Biochemist: The target is the transcription regulator PadR N-terminal domain-containing protein from Alphaproteobacteria: MFGASNKEFEILDLLKSGNRLYGLEMVNASDTLKRGSIYVFLGRMVEKGWLESAQEKEETVPGLPRRLYWITGKGKAVYDRAVATRQQFNAWDIEGAGV

The starting minibinder is: SGPYAGFARRVARELAKSFAALAKTFNRRQRRALRRLERRVARLLRQLARARTLREIRRLKQQMFEATFGFLMRDGAGSDDQ

Structure prediction before any mutation:
């Protein structure tokens, strides 16, 4: 199931610097994350310990839940391994296979 | 064997090193999932060794990448039952 893994990777990439974002900010910053599904991914990622979140106490938009999300050390480790794997595969080149 | 058998052997060696390093930090459930990945990758590596065109090489690399990446995002994360 590569599509779900791509969505999770995109969320980790947006949060990789330790910044804190709302779900809608992530949707706005991405071509592939959608408002209709992002909270399913965020919820699962919090359950897996990749992200933490906190509910904002005061709503600035009535009736709209505002939760900040941020990456954990576990989430950063997952992200870093995924990046390293992509880099490893990209480095394999036929012109270089002669070594 | 095909014209890229040497390339296929290099890819196999490097993947084996990567998987061994991952296994050192995995629990039993994760190691079982890794063995399943290794079997799938072994089948793709045999096809890579027989490949005759760069198009076949690119396709097989992408398939191995997708299998490995999916595994890492699904099974390679730390768990609470450490």
């Amino acid at each position: 199931m590569f599509g779900a893994s791509n969505k999770e990777f995109e969320i980790l990439d947006l949060l990789k610097s330790g910044n804190r974002l709302y779900g809608l900010e992530m949707v706005n910053a991405s071509d592939t994350l959608k408002r209709g599904s992002i909270y399913v991914f965020l919820g699962r990622m919090v359950e897996k310990g990749w992200l933490e979140s906190a509910q904002e106490k005061e709503e600035t938009v009535p009736g709209l839940p505002r939760r900040l999300y941020w990456i954990t050390g576990k989430g950063k480790a997952v992200y870093d391994r995924a990046v390293a794997t992509r880099q490893q595969f990209n480095a394999w080149d036929i012109e270089g296979a002669g070594v | 064997s095909g014209p890229y058998a040497g390339f296929a052997r290099r890819v196999a060696r490097e993947l084996a090193k990567s998987f061994a390093a991952l296994a050192k930090t995995f629990n039993r459930r994760q190691r079982r999932a890794l063995r399943r990945l290794e079997r799938r990758v072994a089948r793709l590596l045999r096809q890579l060794a027989r490949a005759r065109t760069l198009r076949e090489i690119r396709r097989l690399k992408q398939q191995m990448f997708e299998a490995t990446f999916g595994f890492l995002m699904r099974d390679g994360a730390g768990s609470d039952d450490q």

Structural biologist: All structures and changes in binding here are computed, not measured.

Biochemist: Binder E14 hydrogen-bonds to target W92, and binder I57 touches target I94. Are E14M and I57W together predicted to reduce binding?

Structural biologist: Yes, predicted binding falls sharply. No reliable pose emerges, so contacts cannot explain why.

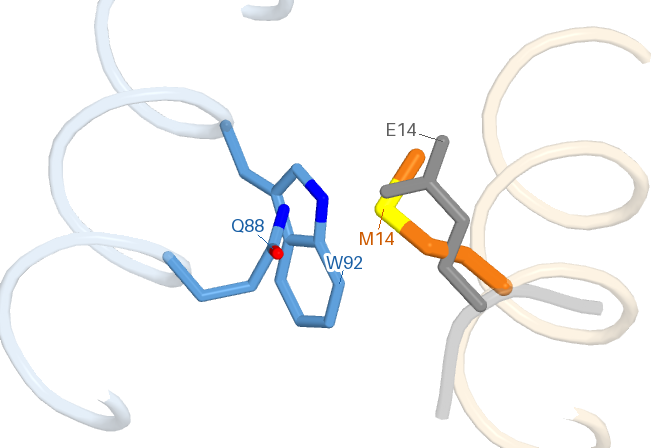
E14M near target Q88 and W92, with the old side chain gray, the new one orange and target residues blue. Throughout, dashed lines are the polar contacts of just the one model drawn; the discussion ignores those that don't recur across predictions.

Biochemist: Binder F7 rests against target W92 and I94, and binder M64 against target F89. Do F7N and M64V make the modelled association less stable?

Structural biologist: Yes, far less stable in the model, with no dependable pose. Shrinking two hydrophobic contacts, and making one polar, may be responsible.

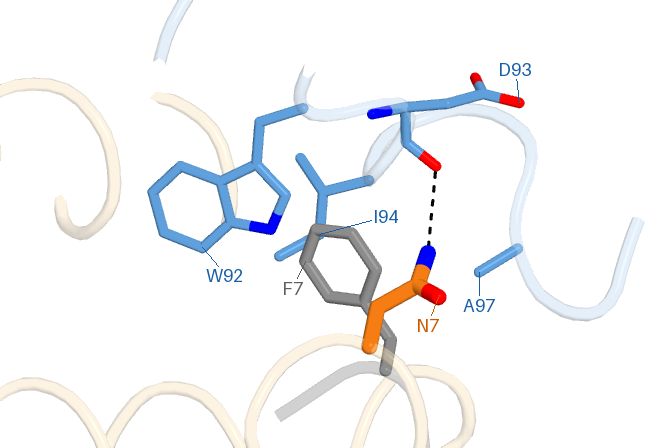
F7N with target W92, D93, I94 and A97.

Biochemist: Binder T68 touches target T85 and F89, while binder F69 meets target F2, S5, F9 and A82. Quick check on T68E with F69L: gain, loss, or wash?

Structural biologist: A large predicted loss, leaving the placement uncertain. Burying a charge or removing the ring could each contribute.

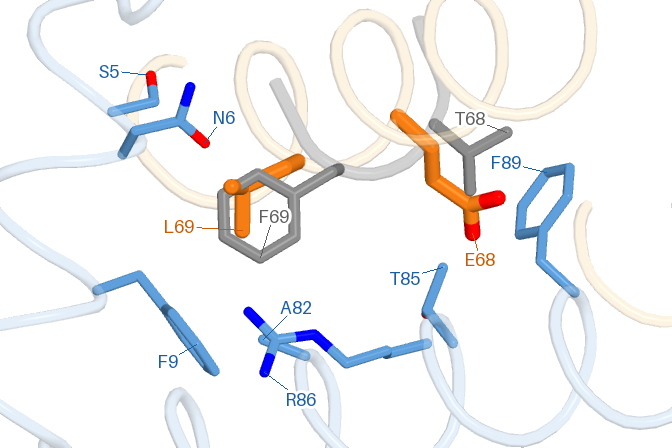
F69L and T68E with target F9, A82, T85 and F89.

Biochemist: Binder M64 contacts target F89, and binder A77 contacts target W50. Do M64Q and A77K make a better predicted binder?

Structural biologist: No, a far worse one is predicted, without a trustworthy pose. Polar replacements may suit these aromatic neighbours poorly.

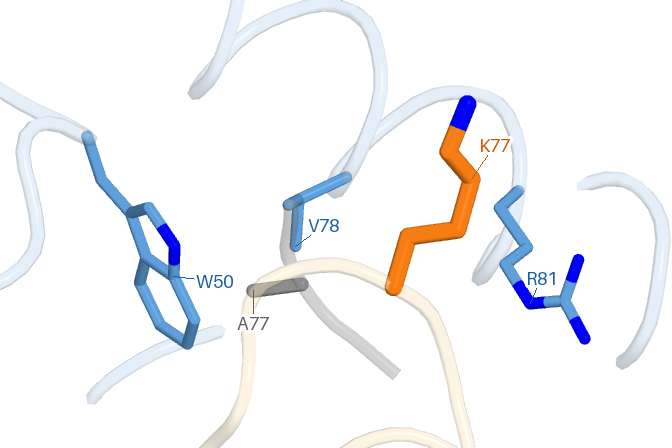
A77K with target W50, V78 and R81.

Biochemist: Is F7R alone, replacing the ring beside target W92 and I94, expected to reduce binding?

Structural biologist: Yes, predicted binding drops. Arginine touches target I94 and A97 and hydrogen-bonds to the D93 backbone, but both it and binder K61 lose packing against target W92. The hydrogen bond apparently cannot replace aromatic packing.

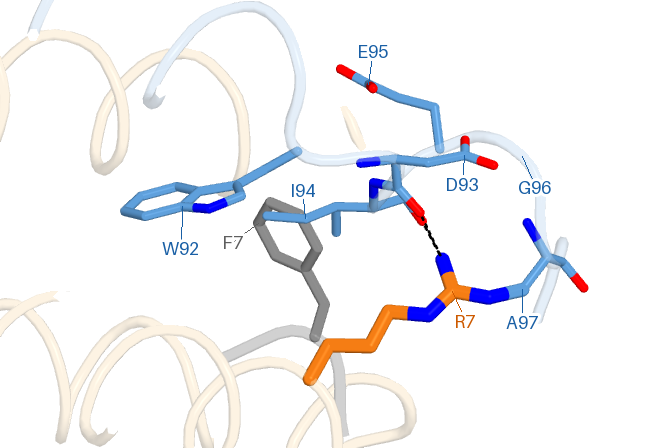
F7R with target W92, D93, I94 and A97.

Biochemist: F7L replaces that same ring, and L22H changes a residue that only grazes target R81. Is the modelled association less stable?

Structural biologist: Yes, computed stability falls. Histidine contacts target R81, while leucine keeps target I94 but misses W92. Losing that tryptophan contact is again a plausible cause.

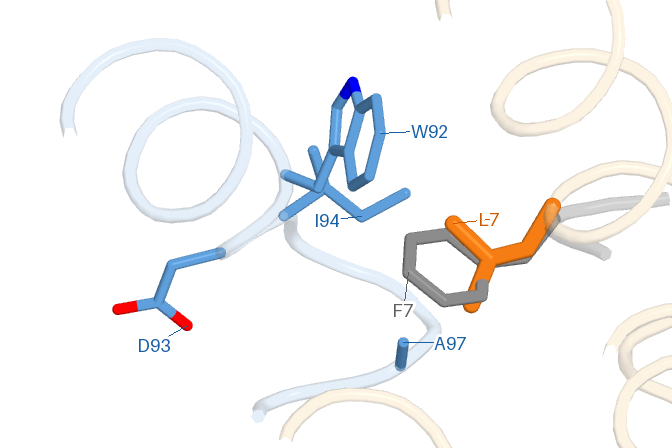
F7L with target W92, D93, I94 and A97.

Biochemist: Binder L22 skims target R81, and binder I57 meets target I94. L22E with I57A: gain, loss, or wash?

Structural biologist: A predicted gain, making this the running best. Glutamate forms a salt bridge with target R81, alanine still reaches target I94, and binder P3 engages target G98 and V99, though some contacts elsewhere disappear. Charge pairing or reduced crowding could explain it.

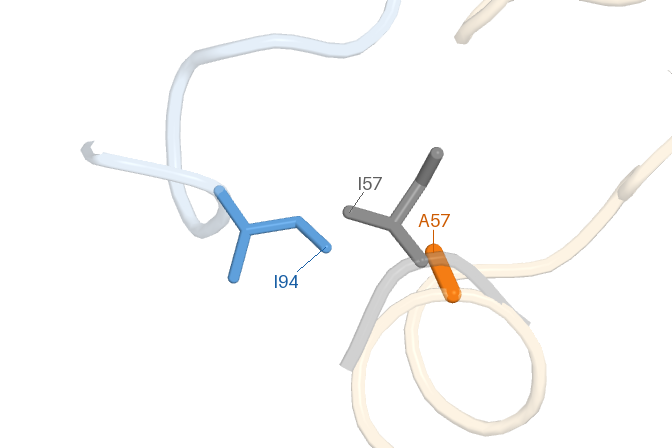
I57A beside target I94.

Biochemist: Binder S18 hydrogen-bonds to target Q88, and binder F65 covers target F2, T85, R86 and F89. Do S18W and F65Q make a better predicted binder?

Structural biologist: No, it is predicted to be worse. Tryptophan merely brushes target T85, and glutamine retains only target F89. Either the lost hydrogen bond or the reduced packing may matter.

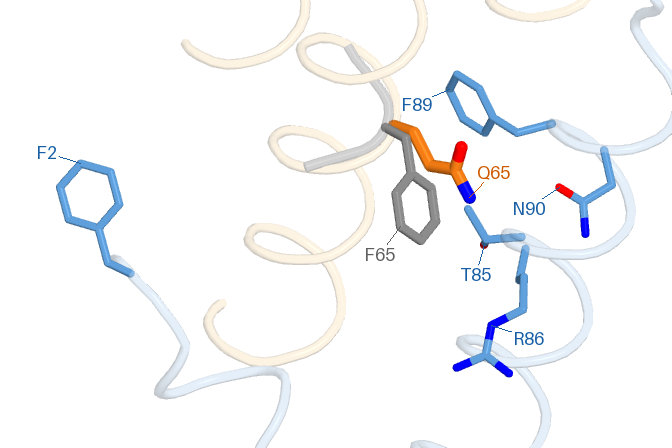
F65Q with target F2, T85, R86 and F89.

Biochemist: Binder Y4 lies against target I94, A97 and G98, and binder R58 forms a salt bridge with target E95. Do Y4E and R58P reduce predicted binding?

Structural biologist: Yes, the predicted reduction is large, and no convincing pose remains. The ring and positive charge are gone, and proline may disrupt the binder's third helix.

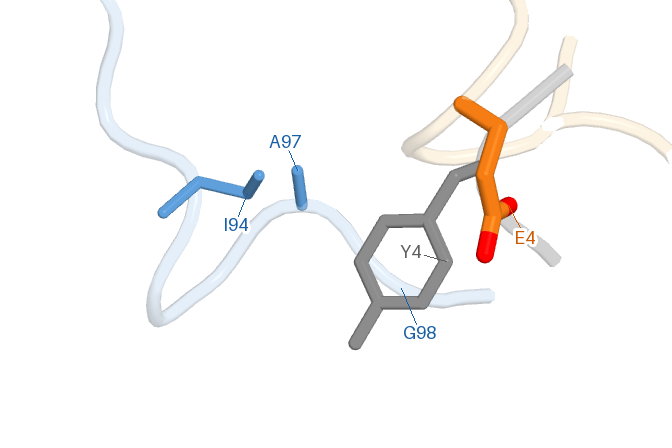
Y4E laid onto the earlier design's pose, with target I94, A97 and G98.

Biochemist: Y4Q replaces that tyrosine, while T68P and F69V alter residues touching target T85, F89, F2 and F9, among others. Is the modelled association less stable?

Structural biologist: Yes, computed stability falls steeply, and the pose shifts. Glutamine finds no lasting partner, proline keeps target F89, and valine meets target F9 and R86. Binder P3 releases the target's tail. Lost aromatic packing and helix distortion are likely contributors.

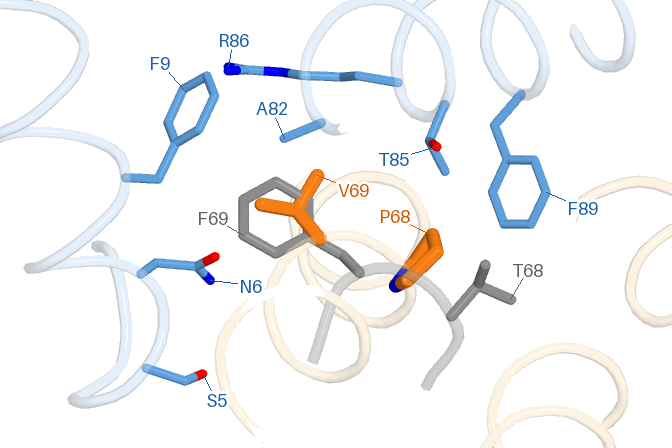
F69V and T68P with target F9, T85, R86 and F89.

Biochemist: Binder E14 hydrogen-bonds to target W92, binder L72 contacts target R81 and T85, and binder R74 hardly reaches target M1. E14G, L72I and R74E: gain, loss, or wash?

Structural biologist: A predicted gain, and all three join the running best. Glycine's backbone hydrogen-bonds to target Q88, isoleucine adds target A82, and the new glutamate stays peripheral. Binder K61 regains packing against target W92. A closer fit may help, but no substitution can take sole credit.

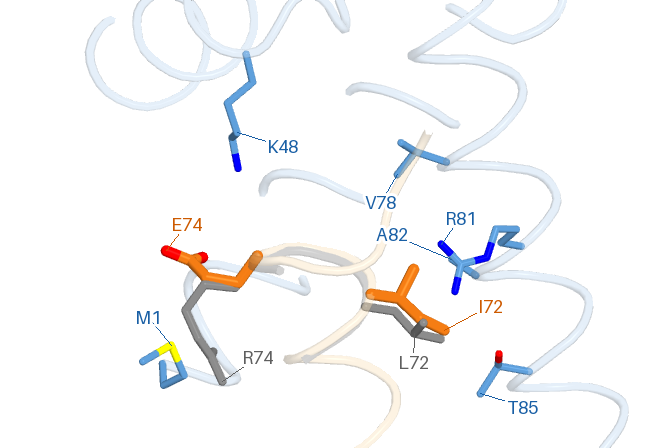
L72I and R74E with target M1, R81, A82 and T85.

Biochemist: Binder M73 nestles among target S5, E8, F9, W50 and V78. Does M73H make a better predicted binder?

Structural biologist: No, a worse one in the prediction. Histidine holds no consistent contact, and binder F69 loses target F2. This partly hydrophobic pocket probably suits flexible methionine better than a polar ring.

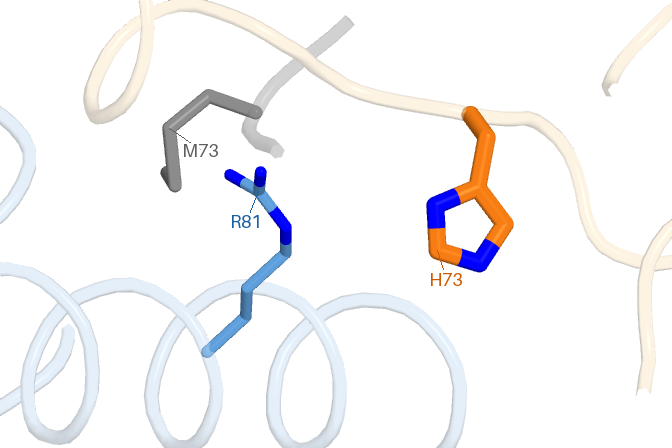
M73H near target R81, with the old binder laid onto the new pose.

Biochemist: Binder A77 touches target W50 and V78. Is A77W expected to reduce binding?

Structural biologist: No, predicted binding holds, and the running best keeps alanine. Tryptophan trades target W50 for R81. Binder E74 gains a hydrogen bond to target S5, while binder F65 and F69 lose target F2, so the changes may cancel.

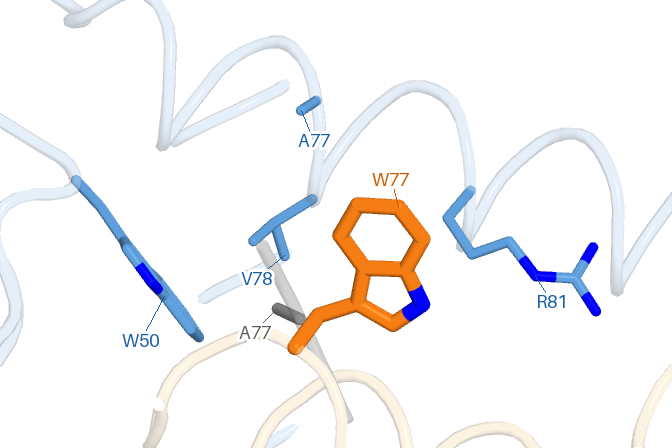
Binder A77W with target W50, V78 and R81.

Biochemist: Binder Y4 contacts the target's tail, binder L15 meets target F89 and W92, and binder I72 meets target R81, A82 and T85. Do Y4A, L15M and I72P make the modelled association less stable?

Structural biologist: Yes, much less stable in the model, with no credible pose to inspect. Proline within the third helix and removal of the tyrosine ring are both suspects.

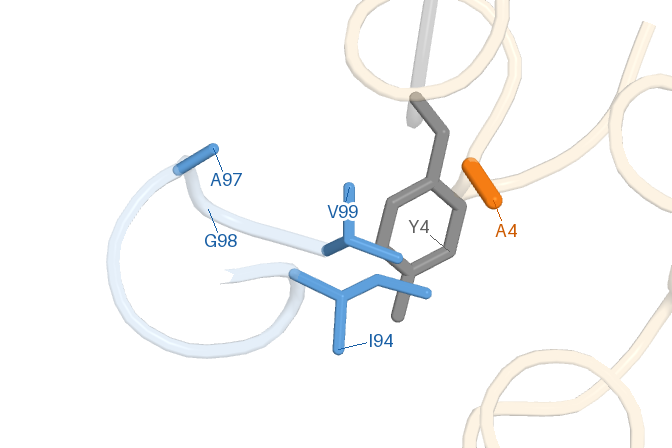
Y4A with target I94, A97, G98 and V99.

Biochemist: Binder G78, in a loop, just brushes target K74. G78P: gain, loss, or wash?

Structural biologist: A predicted gain, carried into the running best. Proline settles against target A77 and R81, and binder T25 hydrogen-bonds to that arginine, although the third helix sheds some contacts. Proline probably adds useful surface while stiffening the loop.

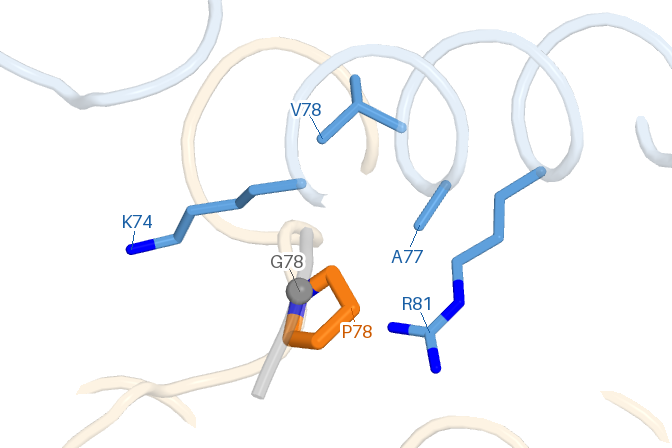
G78P with target K74, A77, V78 and R81.

Biochemist: Binder E22 now rests against target R81 without a salt bridge. Does E22K make a better predicted binder?

Structural biologist: No, predicted binding is about the same, so glutamate stays. Lysine also contacts target R81, and binder F69 regains target S5. Charge at this position seems to matter little in this background.

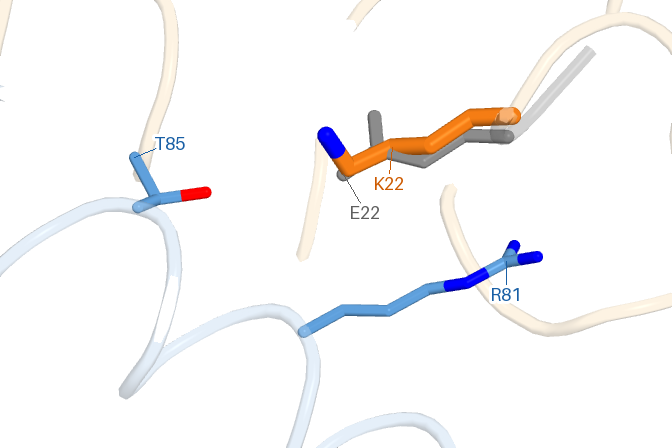
E22K with target R81 and T85.

Biochemist: Which variant ranks best overall?

Structural biologist: The one carrying E14G, L22E, I57A, L72I, R74E and G78P, predicted to bind far better than the start, with a confidently modelled interface: SGPYAGFARRVARGLAKSFAAEAKTFNRRQRRALRRLERRVARLLRQLARARTLREARRLKQQMFEATFGFIMEDGAPSDDQ

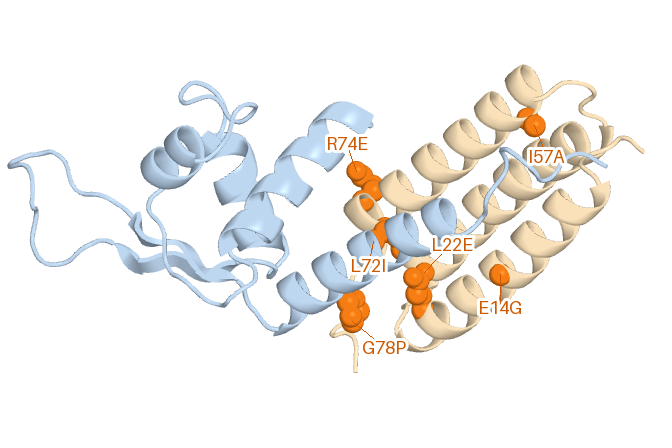
The final complex, with the target pale blue, the binder pale orange and side chains that differ from the start as orange spheres.

Biochemist: What does this target want from a binder?

Structural biologist: The predictions favor hydrophobic coverage of two regions. Around target F89, W92 and I94, the binder supplies aromatic Y4 and F7, supported by V11, L15 and M64, while its K61 hydrogen-bonds to the target backbone. Across the target's helices, binder F65, T68, F69, I72 and M73 provide the packing. Single substitutions most directly support an aromatic ring at binder position 7, a flexible nonpolar chain at 73 and a loop proline at 78. The other preferences are inferred from contacts or combined substitutions.

At the edges, the favored design pairs binder R58 with target E95 and binder D80 with target K74. Small residues are accommodated at binder positions 14 and 57, position 22 accepts either charge, and 77 accepts alanine or tryptophan. The predictions argue against making the central hydrophobic residues smaller or more polar. They also suggest avoiding proline within the third helix, although it always appears there alongside other substitutions.